Interviewer: The target is a DsrE family protein, with this sequence: MSGTADSDVDSLGIVLETADPERAWNAFRLGITALEDGKDVSVFLLGEGVEAEEITDHDEFDVRARMEAFDEAGGQLLACGTCLEIRNSEGSDVCPVSTMSDLLDVVTTSDRVLTIG

The starting antibody Fv is: VH: DVQLQESGPSLVKPSQTLSLTCSVTGDSIEFDAWSWIRKFPGNRLEYMGYVNEDGITYYNPSLKSRISITRDTSKNQYYLDLNSVTTEDTATYYCANYKGDYWGQGTLVTVSA VL: DIVLTQSPATLSVTPGNSVSLSCRASQSIHRRLHWYQQKSHESPRLLIKYVKILLSGIPSRFSGSGSGTDFTLSINSVETEDFGMYFCQQAFQHPFTFGGGTKLEIK

Structure prediction before any mutation:
């Protein structure tokens, strides 16, 4: 360890497994804050979480707007392709389809990983 | 160890379908994702697409309606079909696992009248 | 698509000397960059994943550094078996893309 824990954490992985509007909205709020703090941030949508990109125009929790802001701030967005296919969804321009191998890489190469289920 | 080998024609006429097979030995293809990559004359590499562990595919938008990647887990093979080829599709075609740590030897496919 | 620009196109080196190969991305790709080696008449070989993680069996004279947009592959004390093409590849967003390559050749 370098002895300065704040300077040692350069990347954050977030696995979003829920389509709950407030929880998904907060996941992207955290992601944006971390990007503005200079961290590399990846968000992987898994299971029900792949539905989060369909949350638009919500009065209090406009998840799609936060996802777009996260993307524009340089965040990496990924979505489980199999999870989308099961739901008869093609994904979106904002969140490209990815694999379990991509999820494994997020989990094993990020300095910190959290799940929001 | 895992080995991949491409097979298929070395010469294809314009407007035809290029069909290649990747045979995998040393491990099952069922639990990994598998890619096709091609190398044009002049050393330019292009990622063409993949099929994942559940048979779900991704295709490079540059190839969108022309490409199909499929698999047959009972034969431990996966396949590339590229429709309506032109001379611009002349390249060495590689199969590889998604992580990229195993590659086939590559097969040169020439598209010529 | 994310463009990766490798420089130089050709690098001539006497065995025993050290070299550095550059890869630059058109936008930040975090640390989602891989390095491949391809010798004549061989398939590509993954050397380094995620900037600095050496694959099993890759000699320790290979190392990688960088983040964001600027990345470097370094080879300390180049050996004769190291000559060939080197490609970087980004794994940040599909379609994954490759650099144009650097040819490492004997001086």
């Amino acid at each position: 360890m370098s002895g300065t824990a704040d300077s040692d954490v350069d990347s954050l992985g977030i696995v979003l497994e829920t389509a709950d509007p407030e929880r998904a909205w907060n996941a992207f709020r955290l992601g944006i804050t971390a990007l503005e703090d200079g961290k590399d941030v990846s968000v992987f949508l898994l299971g029900e979480g792949v539905e989060a990109e369909e949350i638009t125009d919500h009065d209090e929790f406009d998840v799609r707007a936060r996802m777009e802001a996260f993307d524009e701030a340089g965040g990496q967005l990924l979505a489980c392709g199999t999870c989308l296919e099961i739901r008869n969804s093609e994904g979106s321009d904002v969140c490209p389809v990815s694999t379990m191998s991509d999820l494994l890489d997020v989990v094993t190469t990020s300095d910190r990983v959290l799940t929001i289920g | 160890d895992v080995q991949l080998q491409e097979s298929g024609p070395s010469l294809v006429k314009p407007s035809q379908t290029l069909s290649l097979t990747c045979s995998v030995t040393g491990d099952s293809i069922e639990f990994d994702a598998w890619s096709w990559i091609r190398k044009f004359p002049g050393n330019r590499l292009e990622y063409m697409g993949y099929v994942n562990e559940d048979g779900i595919t991704y295709y490079n938008p540059s190839l969108k309606s022309r490409i199909s990647i499929t698999r047959d887990t009972s034969k431990n093979q996966y396949y590339l079909d590229l429709n309506s080829v032109t001379t611009e599709d002349t390249a060495t075609y590689y199969c590889a696992n998604y992580k990229g740590d195993y590659w086939g030897q590559g097969t040169l496919v020439t598209v010529s009248a | 698509d994310i463009v990766l620009t490798q420089s130089p196109a050709t690098l001539s080196v006497t065995p025993g000397n050290s070299v550095s190969l550059s890869c630059r991305a058109s936008q930040s790709i975090h640390r989602r960059l891989h390095w491949y080696q391809q010798k004549s008449h061989e398939s590509p070989r993954l050397l380094i994943k995620y900037v600095k993680i050496l694959l099993s069996g890759i000699p320790s004279r290979f190392s990688g550094s960088g983040s964001g947009t600027d990345f470097t592959l370094s080879i300390n004390s180049v050996e004769t078996e190291d000559f060939g093409m080197y490609f970087c590849q980004q794994a940040f967003q599909h379609p994954f893309t490759f650099g144009g390559g650097t040819k490492l050749e004997i001086k």

Designer: All structures and binding changes here are computed predictions, not laboratory measurements.

Interviewer: The first candidate pairs H:Y98W with H:K99P, numbering sequentially along the heavy (H:) and light (L:) chains and leaving target residues unprefixed. What happens?

Designer: Predicted binding is sharply reduced from the start. In CDR-H3, H:Y98 lies against T99, S101 and D102 and hydrogen-bonds to D102, while H:K99 only grazes S101 and L104. The edited antibody has no reliable placement. A bulkier ring or a proline-constrained loop could be responsible.

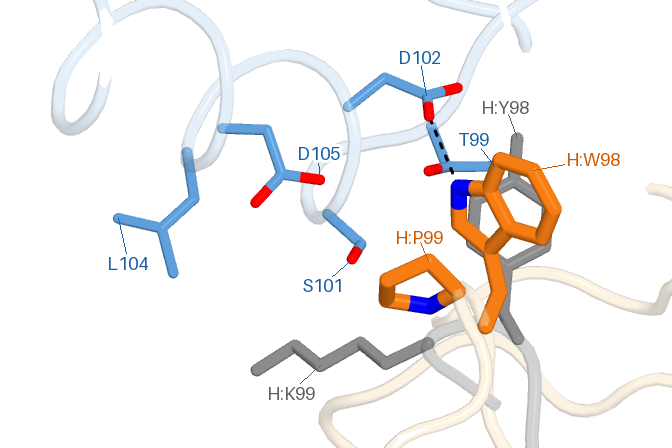
H:Y98W and H:K99P near T99, S101, D102 and L104, with old side chains gray, new ones orange and target residues blue. The close-ups each come from a single predicted structure, whose polar contacts are dashed; the description keeps to bonds found in a majority of the models.

Interviewer: What about L:Y50W, in CDR-L2?

Designer: Predicted binding is essentially unchanged, so the starting design stays. Both rings rest against D105 and T109, but only tyrosine hydrogen-bonds to D105 here. Tryptophan's broader surface may make up for the missing bond.

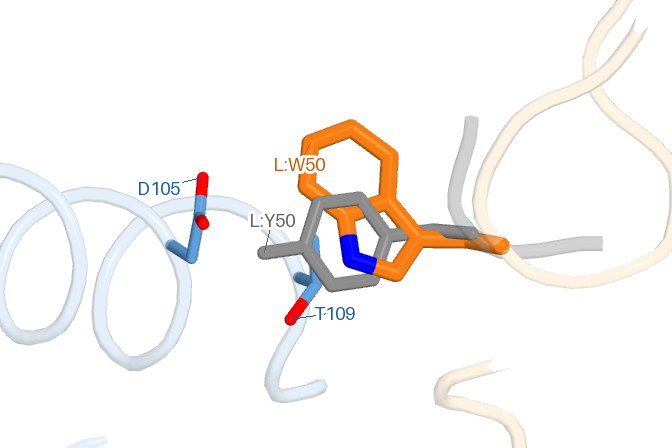
L:Y50W beside D105 and T109.

Interviewer: How does L:H30K fare?

Designer: It scores above the start and becomes the best design so far. The CDR-L1 histidine touches D40 and G75 and hydrogen-bonds to the G74 backbone. Lysine lies along G74 and G75, bonds to the G75 backbone and forms a salt bridge with D71.

The antibody also shifts: H:K99 settles against S101 and L:R31 against D40, while L:R32 loses hydrogen bonds to Q76 and T109. A long, positive side chain reaching D71 plausibly helps, though the rearrangement may matter too.

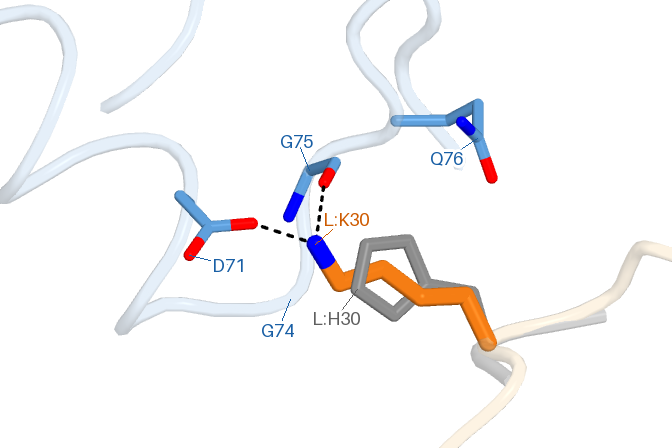
L:H30K near D71, G74 and G75, with the old binder laid onto the new pose.

Interviewer: Suppose H:D32W and H:K99R are added to that.

Designer: Predicted binding is improved, and both edits carry forward. In CDR-H1, aspartate hardly reaches S101, whereas tryptophan meets the hydrophobic L104. Arginine keeps lysine's contact with S101 and adds a salt bridge to D105. Covering a leucine and pairing with an acid could each help, but this candidate cannot separate them.

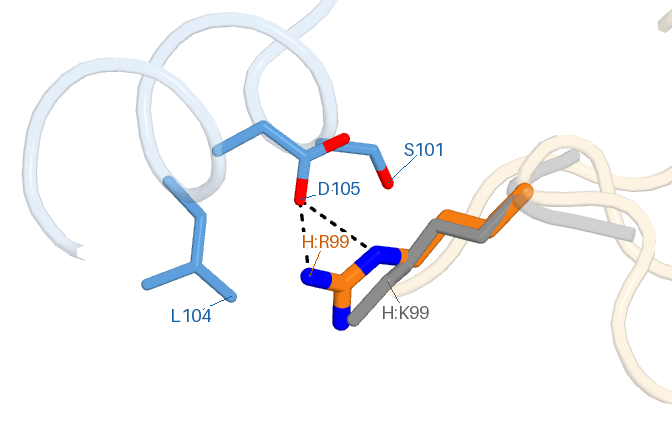
H:K99R with S101, L104 and D105.

Interviewer: And H:E53L together with L:H94Y?

Designer: That candidate comes out far behind the best design so far in the prediction. Leucine in CDR-H2 still touches M100 but cannot make glutamate's hydrogen bond to its backbone. In CDR-L3, histidine's bond to the V97 backbone disappears, and tyrosine finds no lasting contact. Either loss might leave a backbone group without a partner.

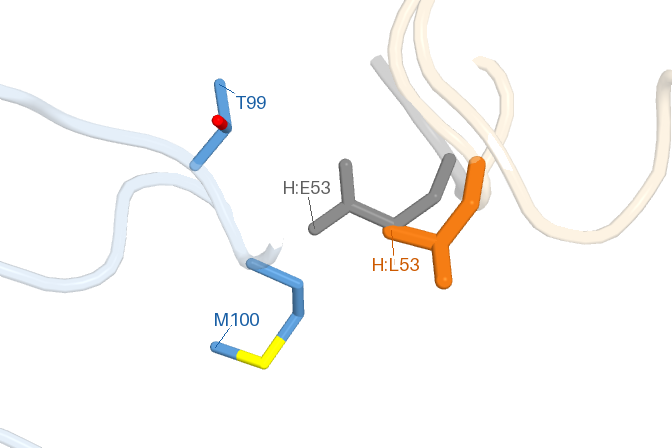
H:E53L next to T99 and M100.

Interviewer: What comes of H:Y58V with L:Q93V?

Designer: Predicted binding stays about the same, and neither edit is kept. In CDR-H2, H:Y58 bonds to the G81 backbone and leans on V97, while L:Q93 in CDR-L3 just brushes D93. Neither short valine holds a steady contact. Those interactions may be dispensable, although the contacts don't show why losing them costs so little.

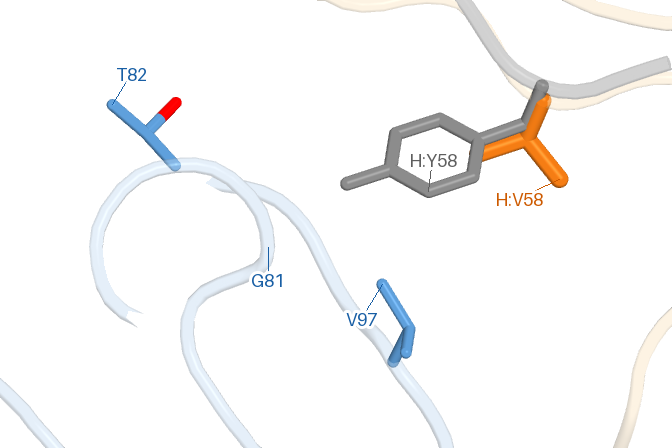
H:Y58V near G81, T82 and V97.

Interviewer: What does L:Y50W do alongside L:A91S?

Designer: The pair is computed to be favorable and joins the best design so far. Tryptophan now retains tyrosine's contact and hydrogen bond with D105 while extending to Q76. Nearby, L:R31 trades a salt bridge with D40 for hydrogen bonds to S42 and, through its own backbone, Q76. H:R99 also reaches L104.

Neither L:A91 nor L:S91, in CDR-L3, steadily touches the target. Since L:Y50W alone is neutral in the starting design, the gain may depend on an indirect effect of serine or on the edits adopted since.

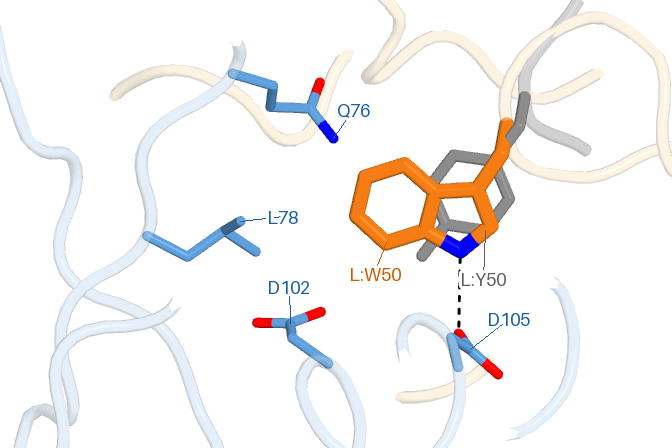
L:Y50W among Q76, L78, D102 and D105.

Interviewer: How about L:R31W and L:R32H, both in CDR-L1?

Designer: They score below the best design so far. Tryptophan sits against V41 and Q76 without L:R31's hydrogen bonds. Histidine bonds to Q76 and touches L78 and P96, but gives up L:R32's hydrogen bond to S98 and salt bridge with D102. The ring contacts apparently don't repay the lost polar ones.

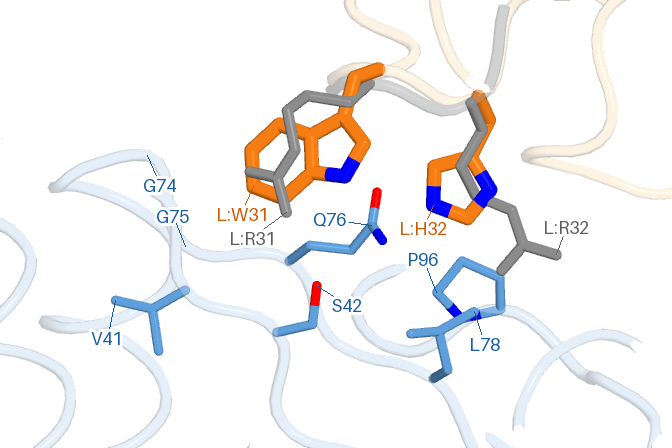
L:R31W and L:R32H with V41, S42, Q76, L78 and P96.

Interviewer: What if the edits are H:W32D and L:W50Y?

Designer: Predicted binding is greatly reduced, so both tryptophans stay. The restored aspartate bonds to S101 instead of covering L104. The restored tyrosine keeps its bond to D105 but misses Q76, and L:R31 loses its hold on Q76 too. This suggests that at least one large ring matters, without saying which.

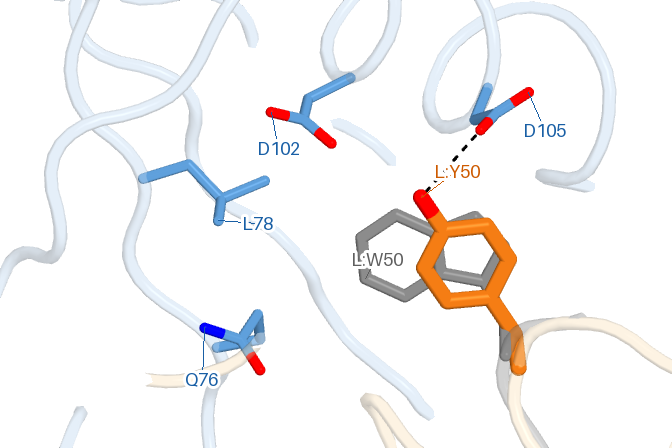
L:W50Y beside Q76, L78, D102 and D105.

Interviewer: Where does H:Y98F with L:R32Q land?

Designer: Behind the best design so far in the prediction. Phenylalanine preserves the ring's contacts with T99, S101 and D102, but has no hydroxyl to bond to D102. Glutamine stays against Q76 but lacks arginine's bond to S98 and salt bridge with D102. Both edits take a partner from the same acid, which may explain the decline.

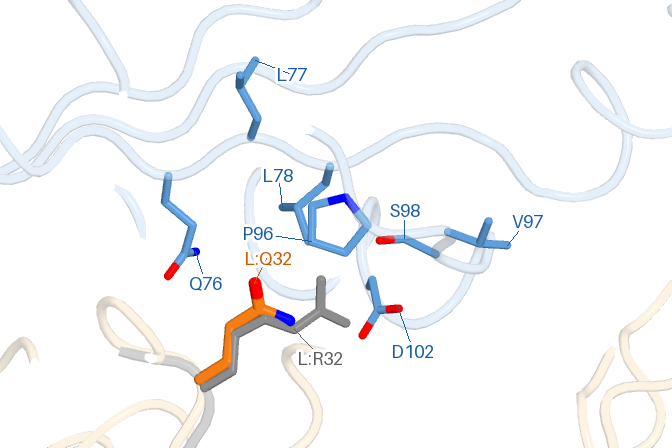
L:R32Q near Q76, S98 and D102.

Interviewer: And H:Y98H on its own?

Designer: It is computed to be unfavorable. Histidine touches only T99, losing tyrosine's contacts with S101 and D102, including the hydrogen bond. Although it can form hydrogen bonds, it is probably too short to span this patch.

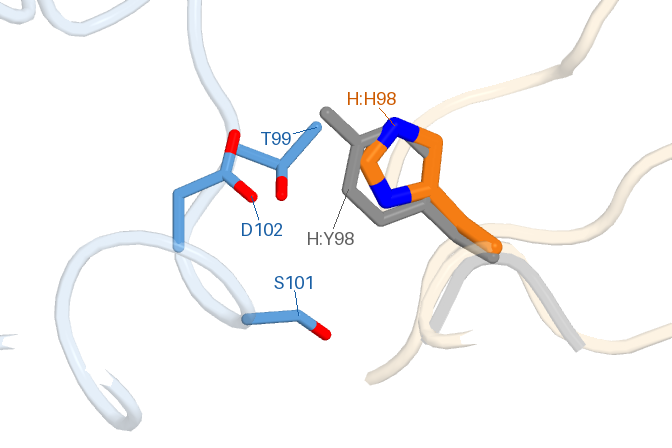
H:Y98H with T99, S101 and D102.

Interviewer: What is the result for L:W50R?

Designer: It scores far below the best design so far. Arginine hydrogen-bonds to T109 but abandons tryptophan's contacts with Q76 and D105, and the neighboring L:K49 no longer rests on D105. A positive charge might seem suited to that acid, yet no salt bridge appears from the new arginine. The position seems to prefer an aromatic ring.

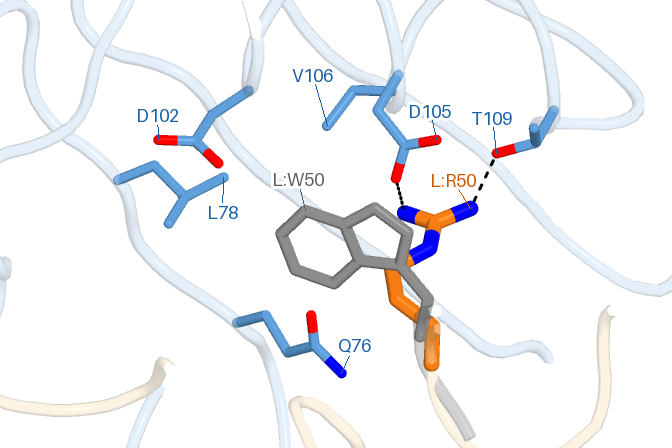
L:W50R among Q76, D105 and T109.

Interviewer: How do H:E53Y and L:R31L do together?

Designer: Predicted binding is strongly reduced. Tyrosine remains against M100 without glutamate's bond to the backbone. Leucine keeps arginine's contacts with D40 and Q76, including the bond made by its own backbone, but cannot bond to S42. With the packing largely intact, the missing side-chain hydrogen bonds or charges are likely causes, in unknown shares.

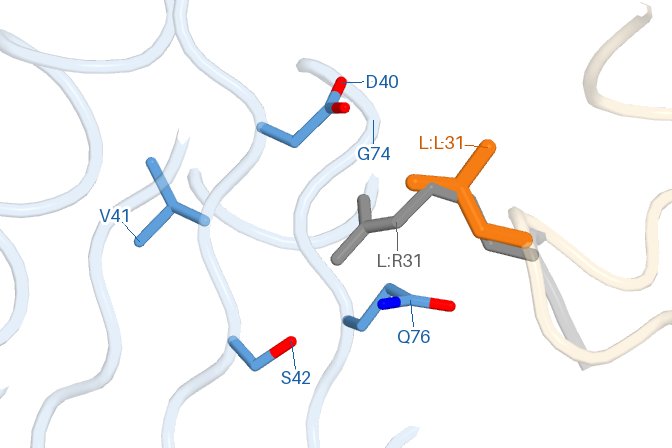
L:R31L near D40, S42 and Q76.

Interviewer: What happens with H:Y98M?

Designer: This candidate comes out behind in the prediction. Like histidine, methionine keeps only T99 of tyrosine's partners, and H:R99 also slips off L104. A flexible hydrophobic chain seems a poor substitute for a flat ring that presents a hydroxyl to D102.

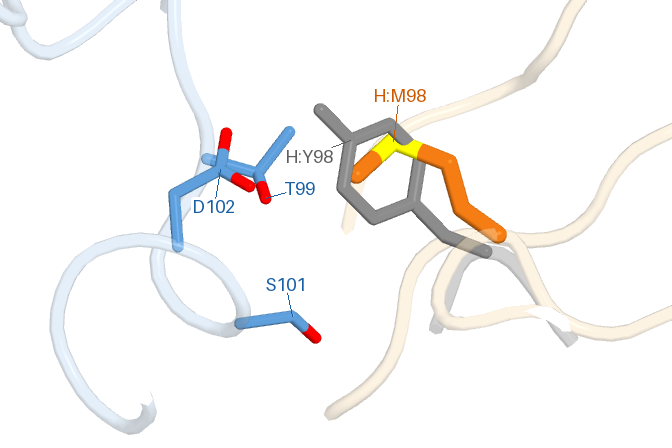
H:Y98M beside T99, S101 and D102.

Interviewer: And the CDR-H2 pair H:N52D and H:Y58K?

Designer: Predicted binding is reduced. Asparagine hydrogen-bonds to T82, whereas aspartate only skims T82 and T99. Lysine scarcely reaches V97, where tyrosine rests. Since an earlier candidate tolerates losing H:Y58, suspicion falls on exchanging the neutral amide for an acid, but lysine's charge could also contribute.

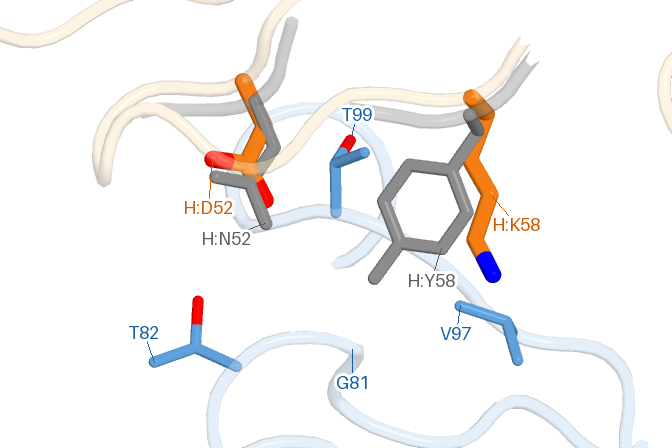
H:N52D and H:Y58K with G81, T82, V97 and T99.

Interviewer: What about H:N52Y alone?

Designer: It is computed to be highly unfavorable. In place of the complex with asparagine bonded to T82, no dependable arrangement emerges, so there are no new contacts to interpret. The ring may simply be too large for the space.

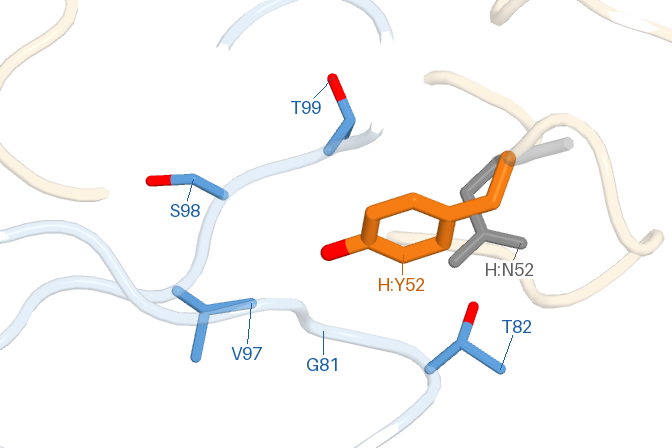
H:N52Y near G81, T82 and T99.

Interviewer: How does L:K30M combined with L:R32T turn out?

Designer: It falls far behind in the prediction. Lysine's salt bridge with D71 and bond to that residue's backbone vanish, and methionine lies against D40, V41 and Q76. Threonine barely reaches Q76 and loses arginine's links to S98 and D102. The antibody moves, gaining some light-chain contacts but losing heavy-chain contacts with L104 and V97. The two positive charges may help hold its orientation.

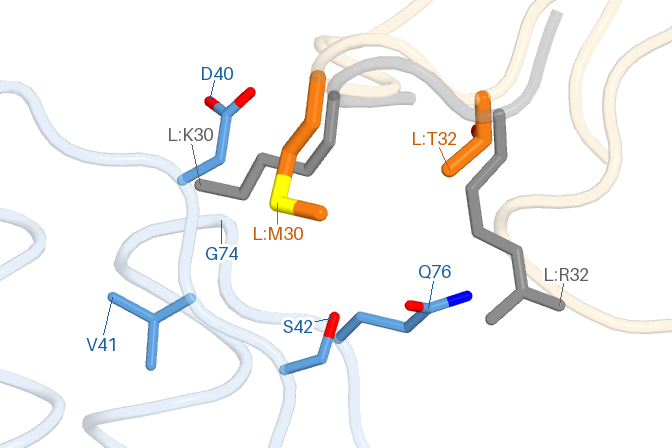
L:K30M and L:R32T near D40, V41 and Q76, with the old binder laid onto the new pose.

Interviewer: What do H:E53Q and H:Y98F give?

Designer: A candidate that scores below the best design so far. Glutamine still touches M100, and phenylalanine still covers T99, S101 and D102, but the hydrogen bonds to the M100 backbone and D102 are gone. Both edits nearly preserve shape, which suggests that polar chemistry matters at one or both sites.

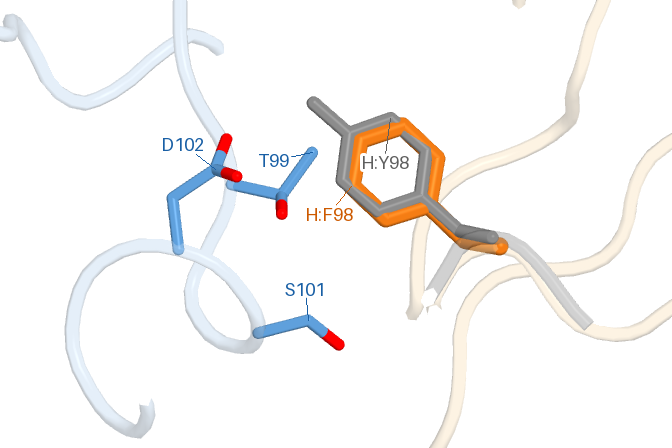
H:Y98F with T99, S101 and D102.

Interviewer: Which design is best overall?

Designer: The one carrying H:D32W, H:K99R, L:H30K, L:Y50W and L:A91S. Its predicted binding is greatly improved over the start, and its interface is modelled with confidence. Its sequence is: VH: DVQLQESGPSLVKPSQTLSLTCSVTGDSIEFWAWSWIRKFPGNRLEYMGYVNEDGITYYNPSLKSRISITRDTSKNQYYLDLNSVTTEDTATYYCANYRGDYWGQGTLVTVSA VL: DIVLTQSPATLSVTPGNSVSLSCRASQSIKRRLHWYQQKSHESPRLLIKWVKILLSGIPSRFSGSGSGTDFTLSINSVETEDFGMYFCQQSFQHPFTFGGGTKLEIK

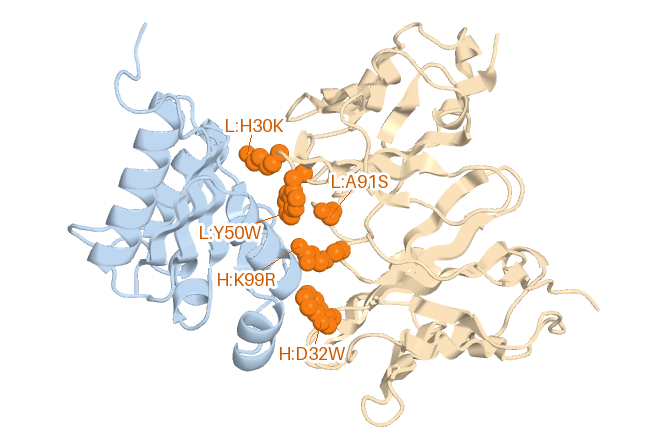
The whole final complex, with the target pale blue, the binder pale orange and side chains that differ from the start as orange spheres.

Interviewer: So what does this target want from a binder?

Designer: The predictions favor long, positive side chains facing its acids: L:K30 at D71, L:R32 at D102 and H:R99 at D105, with L:R31 bonding to S42. They also favor broad aromatic rings, with H:W32 on L104 and L:W50 across Q76 and D105, the latter accompanied by L:S91. Of the adopted edits, only L:H30K shows a gain by itself.

They favor keeping well-placed hydrogen bonds too. The clearest case is H:Y98, whose ring spans T99 to D102 while its hydroxyl bonds to D102. The small amide of H:N52 appears to suit T82, and H:E53 the M100 backbone, though the glutamate is only ever changed in pairs. H:Y58 and L:Q93 look more tolerant, at least of valine.

The predictions argue against a bulky ring at H:N52, arginine in place of L:W50, stripping positive charges from CDR-L1, and swaps that keep the packing around M100 and D102 while discarding the polar groups that bond there.